# Reading a minibinder interface on HsaB

The target is HsaB, the reductase subunit of a Streptomyces flavin-dependent monooxygenase: MSHQIANRDVGRTIDEREFRTTMSRFASGLTIVAGLDKKGEPAGLTCQSFSSLSIEPPLILVCIGLGSGSWAQIEPTGRFGVSILAEEQKDICAALGRRAEDKFSSIPWRASPTGAVHIDGALATIDCRISAIHEAGDHIVVIGEVTDLSMREDGTPLLFFGGSFGKGAF

The starting design is an 81-residue minibinder: QSDLEDLLLYFYLQFMDQYDADDEDDDEKYWEKAEEVLKDFIEEAKEEGVDFSDEAIAEIANTFSDDEEFERIIKVLKERR

This is the structural model for those sequences.
Amino acid sequence: MSHQIANRDVGRTIDEREFRTTMSRFASGLTIVAGLDKKGEPAGLTCQSFSSLSIEPPLILVCIGLGSGSWAQIEPTGRFGVSILAEEQKDICAALGRRAEDKFSSIPWRASPTGAVHIDGALATIDCRISAIHEAGDHIVVIGEVTDLSMREDGTPLLFFGGSFGKGAF
Amino acid sequence: QSDLEDLLLYFYLQFMDQYDADDEDDDEKYWEKAEEVLKDFIEEAKEEGVDFSDEAIAEIANTFSDDEEFERIIKVLKERR
Repeated sequence: MSHQIANRDVGRTIDEREFRTTMSRFASGLTIVAGLDKKGEPAGLTCQSFSSLSIEPPLILVCIGLGSGSWAQIEPTGRFGVSILAEEQKDICAALGRRAEDKFSSIPWRASPTGAVHIDGALATIDCRISAIHEAGDHIVVIGEVTDLSMREDGTPLLFFGGSFGKGAF
Repeated sequence: QSDLEDLLLYFYLQFMDQYDADDEDDDEKYWEKAEEVLKDFIEEAKEEGVDFSDEAIAEIANTFSDDEEFERIIKVLKERR
């Protein structure tokens, strides 16, 4: 019986719909990853794939599609912000998720001293320096070293579960 | 209608923001792929009972910018409901 180790690791083909619907069983918040580009103009995208990573040093990660034009504008600066969205901020996801010029003209934003871009009214904001970038399939994992933090004491998060937006009861 | 708006935001979260518009030489190729994916989302939403009435569609049109992107999306919604 000849059986390479690689054959033992071969799984079935996973189609895009099956992957998406299965992953949607994991409830998440939503974030905006944003920064000033080299011309001082805001760029950003909605990002569901966010996690804290390390306490010492203080690290987070975000996963960004390789085709992101917004990230391509931010990356050369080495700096970015993350805004954790509140329940009332679903419309900001709409504005940033669309392929449109001038996405930030209708969004209440401000720049931090480091050039991170934050969304006004967010539950929390995070300033990051890019620490590392790793390609993984059709995405990159961006490791951000946290250089500043801020949070609201009130409010409830914008939540995403099963293809629907909602809010937390607790 | 919030369910239909959620469908569009879910579509955007899963497809449109990942796609590098700067790398696409032909805007029609980009839209052919986007519409194909959107059709799959619509079929799933119909199975879940999402409202695709003219009234629901009109509500989202008022929420989003009036540009070519919306015209294409609205056309697909009306064709697939």

The binder's first helix lies across the target's T46, A94, F160 and F165, with the target's K90 near its start. The second helix meets the target's R17 and R20, and several binder segments approach a target loop carrying R98 and R99.

Every structure and outcome here is a computer model's reading of the interface, not a bench measurement. Each mutant is built on the incumbent, the best design so far, and compared with it. Swaps always name binder residues.

## 1. L13->H + D27->Y

The binder's L13 rests on the target's T46, F160 and F165, and its D27 forms a salt bridge with the target's R99. Which way does predicted affinity move with L13->H + D27->Y?

Downward, so the incumbent stays. The mutant has no reliable pose. A polar ring may suit the aromatic patch poorly, and tyrosine cannot keep the salt bridge, but either swap could be responsible.

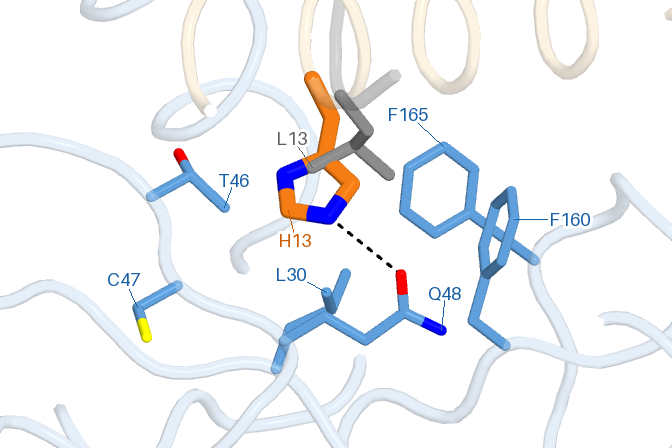
L13->H near the target's T46, F160 and F165, with the old side chain gray, the new one orange and target residues blue. Throughout, dashed lines are the polar contacts of just the one model drawn; the description keeps to bonds found in a majority of the models.

## 2. F70->V

The binder's F70, in the fourth helix, only grazes the target's R98. Does F70->V hurt or help modelled binding?

Neither, and the swap is dropped. Valine grazes the same arginine, which suggests that the ring adds little to the interface.

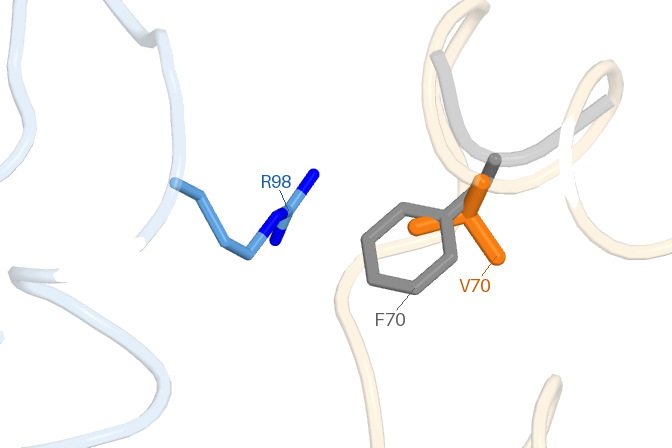
F70->V beside the target's R98.

## 3. E5->N + L13->M

In the first helix, the binder's E5 sits near the target's like-charged D91, while its L13 lies on the aromatic patch. How does E5->N + L13->M alter the predicted interaction?

It leaves it about the same, and neither swap is kept. N5 brushes the target's K90. M13 holds the target's F160 and F165, trading T46 for L30 and Q48. Elsewhere, the binder's Y12 leaves the target's R98, and its E44 loses a salt bridge to the target's R17. Another flexible hydrophobic side chain seems tolerable at 13, though gains and losses may cancel.

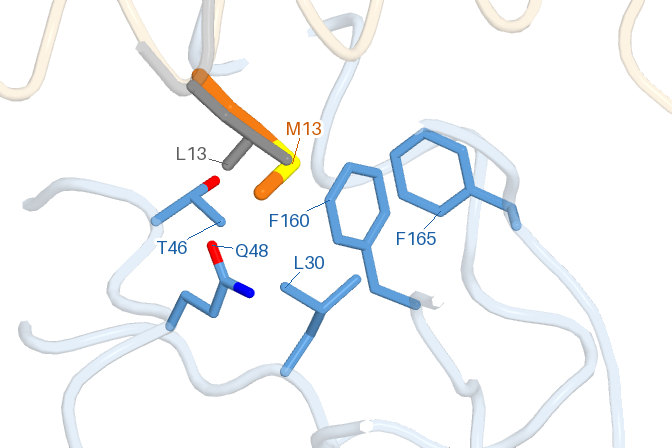
L13->M among the target's L30, T46, Q48, F160 and F165.

## 4. L9->I + Q14->Y + E24->K

The binder's L9 touches the target's K90, A94 and F165, and its Q14 leans on the target's R20. Its loop residue E24 has no lasting contact. What is the computed effect of L9->I + Q14->Y + E24->K on binding?

Positive, and this becomes the incumbent. I9 keeps leucine's partners and adds the target's C93. Y14 lies against the target's R20 and E16, hydrogen-bonding to the latter. K24 finds no steady partner, and the binder's Y12 slips off the target's R98. Fuller packing along the first helix is a plausible cause, but no swap is tested alone.

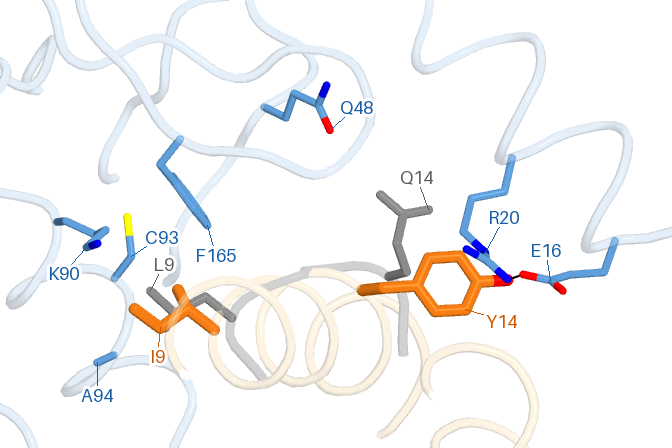
L9->I + Q14->Y with the target's E16, R20, K90, C93, A94 and F165.

## 5. S65->W

The binder's S65, in a loop, hydrogen-bonds to the target's R98. Where does S65->W take predicted affinity?

Sharply downward, so it is discarded. No dependable pose emerges. Tryptophan removes the hydroxyl and probably crowds a spot that suits a small polar residue.

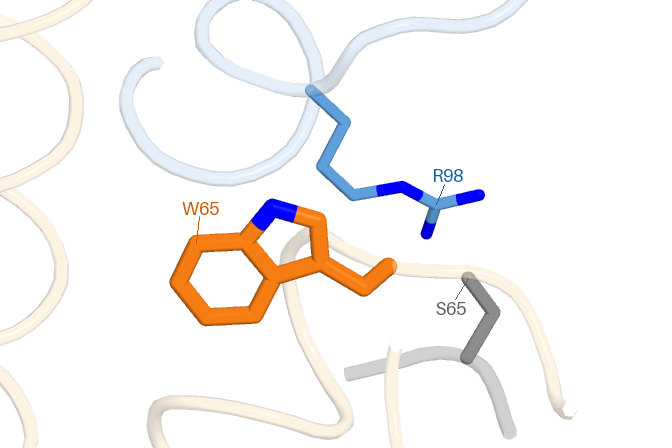
S65->W near the target's R98, with the mutant laid onto the earlier design's pose.

## 6. Y14->A + D40->Y

The binder's Y14 spans the target's E16 and R20, while its D40, in the second helix, lies near that like-charged E16. Is modelled binding hurt or helped by Y14->A + D40->Y?

Badly hurt, and the incumbent stands. The mutant cannot be placed with confidence. Losing the ring at 14 may outweigh any relief from repulsion, though the new bulk at 40 could also be at fault.

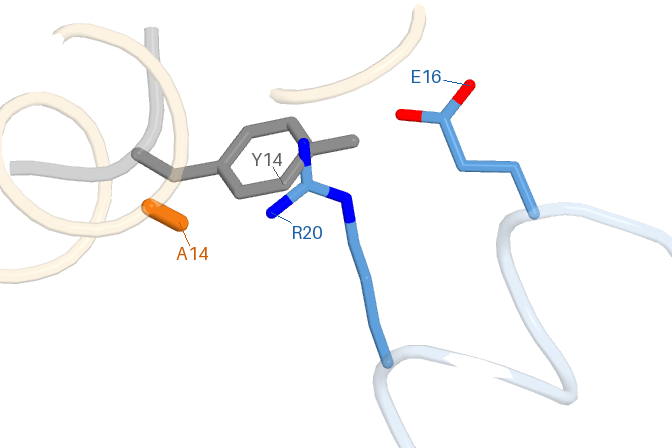
Y14->A beside the target's E16 and R20.

## 7. E69->D

The binder's E69, in the fourth helix, rests on the target's R99 and hydrogen-bonds to its backbone. What does E69->D do to the predicted interaction?

It enhances it, and D69 carries forward. The shorter acid forms a salt bridge with the target's R99, apparently bringing its charge to a better spot. The binder's Y12, L13 and D20 also gain contacts with the target's R98, F160 and G69 respectively, while its D6 loses a hydrogen bond to the target's F165 backbone.

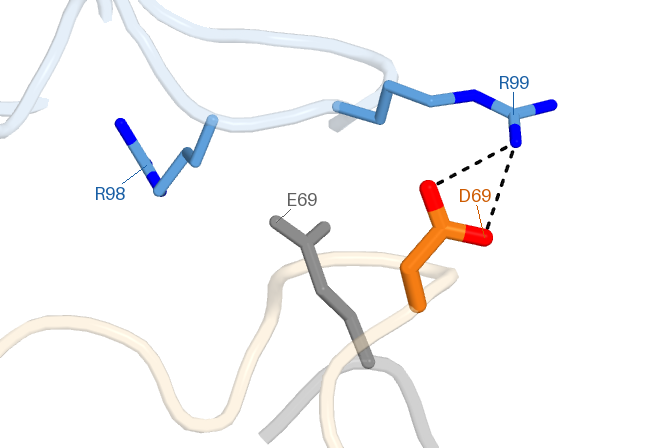
E69->D beside the target's R98 and R99.

## 8. S2->M + E48->R

Neither the binder's S2, near the chain's start, nor its E48, in the second helix, has a steady target contact. What is the computed effect of S2->M + E48->R on binding?

Positive, and both swaps join the incumbent. M2 settles on the target's G163, and its backbone hydrogen-bonds to the target's S164. R48 reaches the backbone of the target's G162. The binder's D20 and A21 lose backbone bonds to the target's G69 and G67. Glycines leave the main chain exposed, so these longer side chains may together extend the interface there.

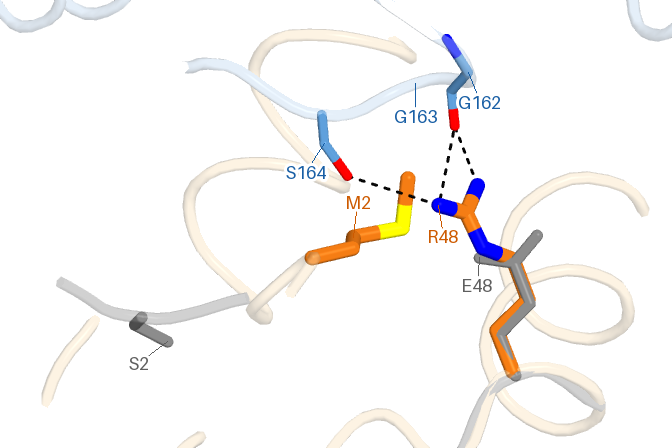
S2->M + E48->R by the target's G162, G163 and S164, with the old binder laid onto the new pose.

## 9. Y10->L + E47->V

The binder's Y10 touches the target's R20, F160 and G163, and its E47 pairs with the target's R17. In which direction does Y10->L + E47->V shift predicted affinity?

Downward, so both are dropped. L10 keeps the target's F160 and G163 but misses R20, and V47 has no stable partner. The binder's M2 also loses its hold, as does its D17 on the target's G65 backbone. Each swap gives up an arginine contact, and either loss may matter.

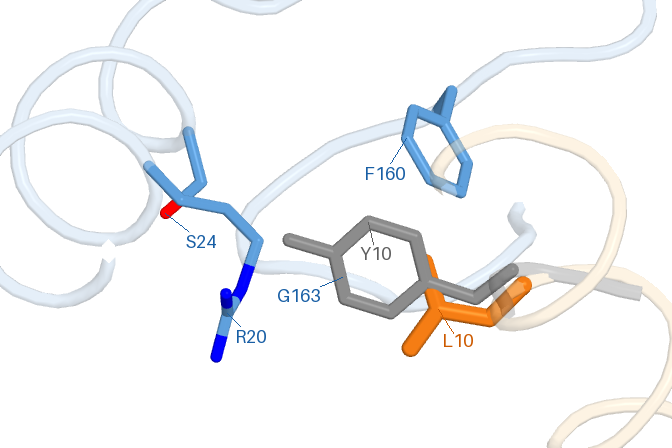
Y10->L near the target's R20, F160 and G163.

## 10. D6->R + D69->Q

The binder's D6 forms a salt bridge with the target's K90 and rests on F165, while its D69 pairs with the target's R99. Does D6->R + D69->Q help or hurt modelled binding?

It hurts greatly, and the incumbent remains. There is no trustworthy pose. Reversing one charge and erasing another probably spoils the match to these basic residues, though each swap's share is unknown.

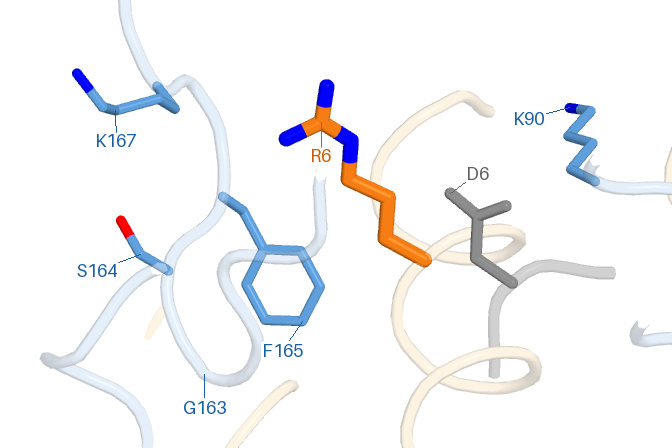
D6->R near the target's K90 and F165.

## 11. Y12->R + R48->Q

The binder's Y12 lies on the target's G97 and R98, and its R48 bonds to the target's G162 backbone. How does the predicted interaction change with Y12->R + R48->Q?

It is enhanced, giving a new incumbent. R12 touches the target's G97 and hydrogen-bonds to its backbone, while Q48 merely skims the target's G162. The binder's E5 gains a salt bridge to the target's K90, and its D6 regains the bond to the target's F165 backbone. The binder's L13, F64 and D67 lose contacts with the target's F160, A94 and R99 respectively. Arginine suits an exposed carbonyl, but these mixed changes do not single out a cause.

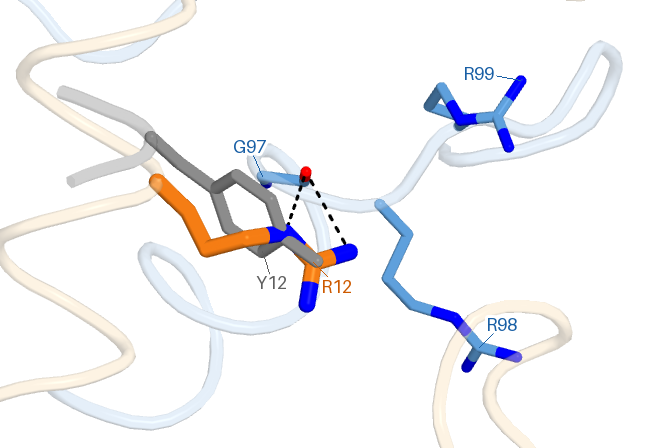
Y12->R beside the target's G97, R98 and R99.

## 12. D6->N

The binder's D6 now pairs with the target's K90, touches its F165 and bonds to that residue's backbone. How does D6->N affect computed binding?

Negatively, so aspartate stays. N6 still touches the target's F165, but the backbone bond goes and the K90 salt bridge becomes an ordinary hydrogen bond. Since the shape hardly changes, the charge probably matters.

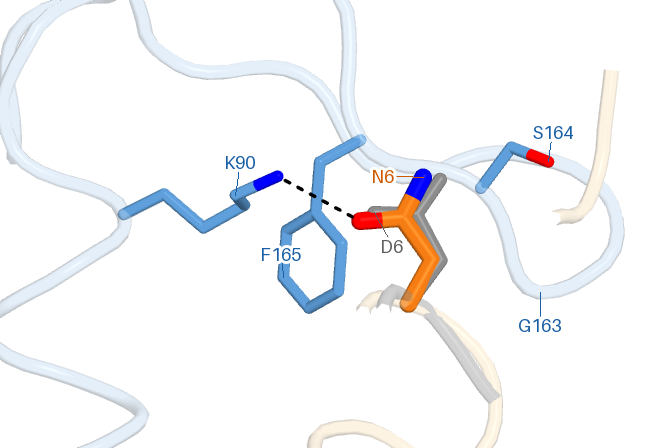
D6->N with the target's K90 and F165.

## 13. Q1->S + Y14->E

The binder's Q1 barely reaches the target's S164, while its Y14 engages the target's E16 and R20. Which way does Q1->S + Y14->E send predicted affinity?

Downward, and neither is kept. S1 is just as peripheral. E14 touches the target's R20 but loses E16, which an acid would likely repel. Elsewhere, the binder's E68 gains bonds to the target's R99, its R72 nears that same positive charge, and its E5, M16 and D17 lose contacts. Position 14 is the likelier cause, though it is not isolated.

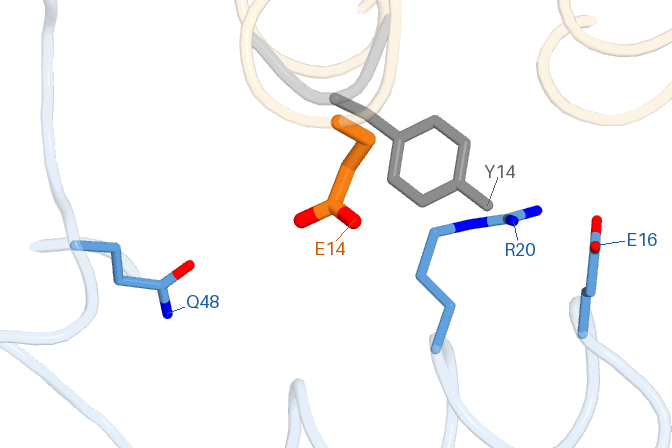
Y14->E between the target's E16 and R20.

## 14. D22->L + K24->I

In a binder loop, D22 grazes the target's G69, and K24 brushes the target's R99, A100 and E101. Is modelled binding helped or hurt by D22->L + K24->I?

Severely hurt, so the incumbent holds. No convincing pose is found. Such faint contacts do not explain the drop, although hydrophobic residues might disturb this highly charged loop.

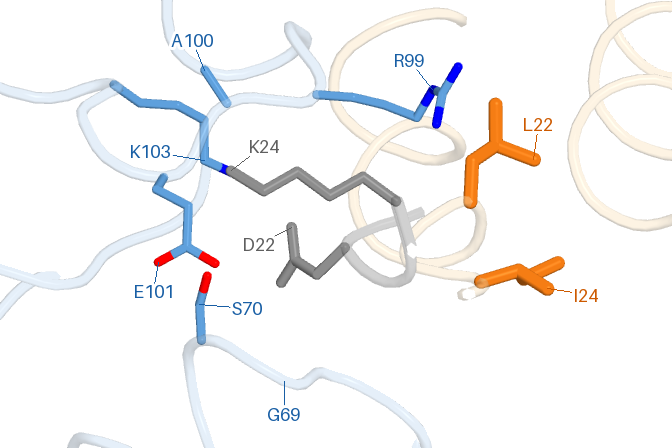
D22->L + K24->I near the target's G69, R99, A100 and E101, with the mutant laid onto the earlier design's pose.

## 15. D6->E

The binder's D6 links the target's K90 side chain and F165 backbone. How does D6->E alter the predicted interaction?

It diminishes it, and the swap is dropped. E6 keeps the salt bridge and the packing, but hydrogen-bonds to the target's S164 instead of the F165 backbone. The binder's E5 leaves the target's K90 for the like-charged D91, and its M16 and Q18 lose contacts while its D66 and E68 gain some. Alongside the asparagine result, this suggests that position 6 needs both negative charge and short reach.

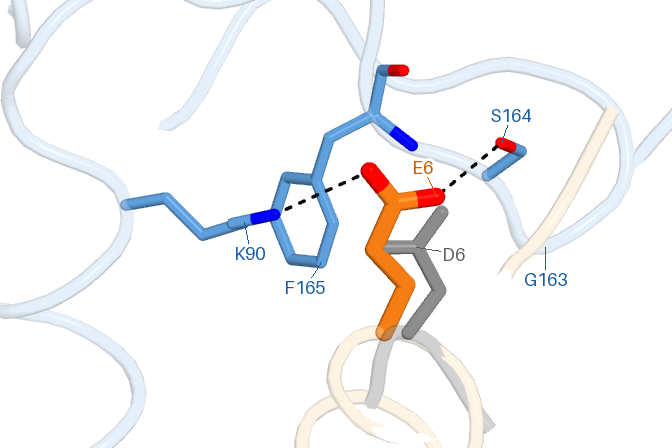
D6->E near the target's K90, S164 and F165.

## What this target wants

The best design is mutant 11, with far better predicted binding than the start and a confidently modelled interface: QMDLEDLLIYFRLYFMDQYDADDKDDDEKYWEKAEEVLKDFIEEAKEQGVDFSDEAIAEIANTFSDDEDFERIIKVLKERR

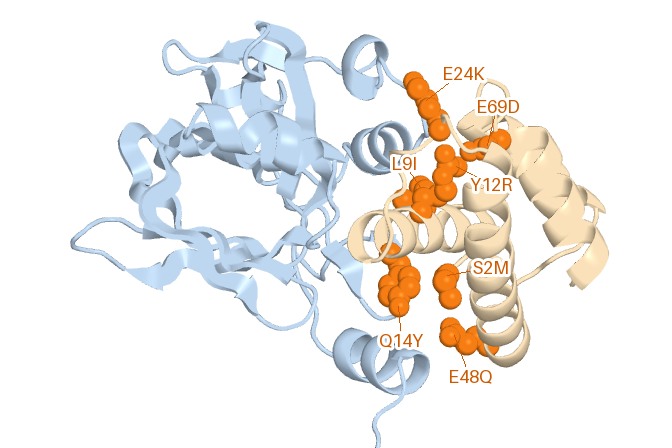
The final complex, with the target pale blue, the binder pale orange and side chains that differ from the start as orange spheres.

Overall it carries S2->M + L9->I + Y12->R + Q14->Y + E24->K + E48->Q + E69->D.

The predictions favor a first helix with hydrophobic residues at binder positions 9 and 13, over the target's F165 and nearby surface. They favor tyrosines at 10 and 14 against the target's R20, with methionine at 2 and arginine at 12 reaching the target's exposed glycines. These preferences all come from combined swaps.

The clearest evidence is for short acids: aspartate at binder position 6 facing the target's K90, and at 69 facing its R99. The binder's E5, D27, E44 and E47 add salt bridges to the target's K90, R99, R20 and R17 respectively.

The predictions argue against neutralizing or lengthening the binder's D6 and against tryptophan at 65. More tentatively, they discourage removing the other salt-bridging acids, putting histidine at 13, giving up either tyrosine, or making loop positions 22 and 24 hydrophobic.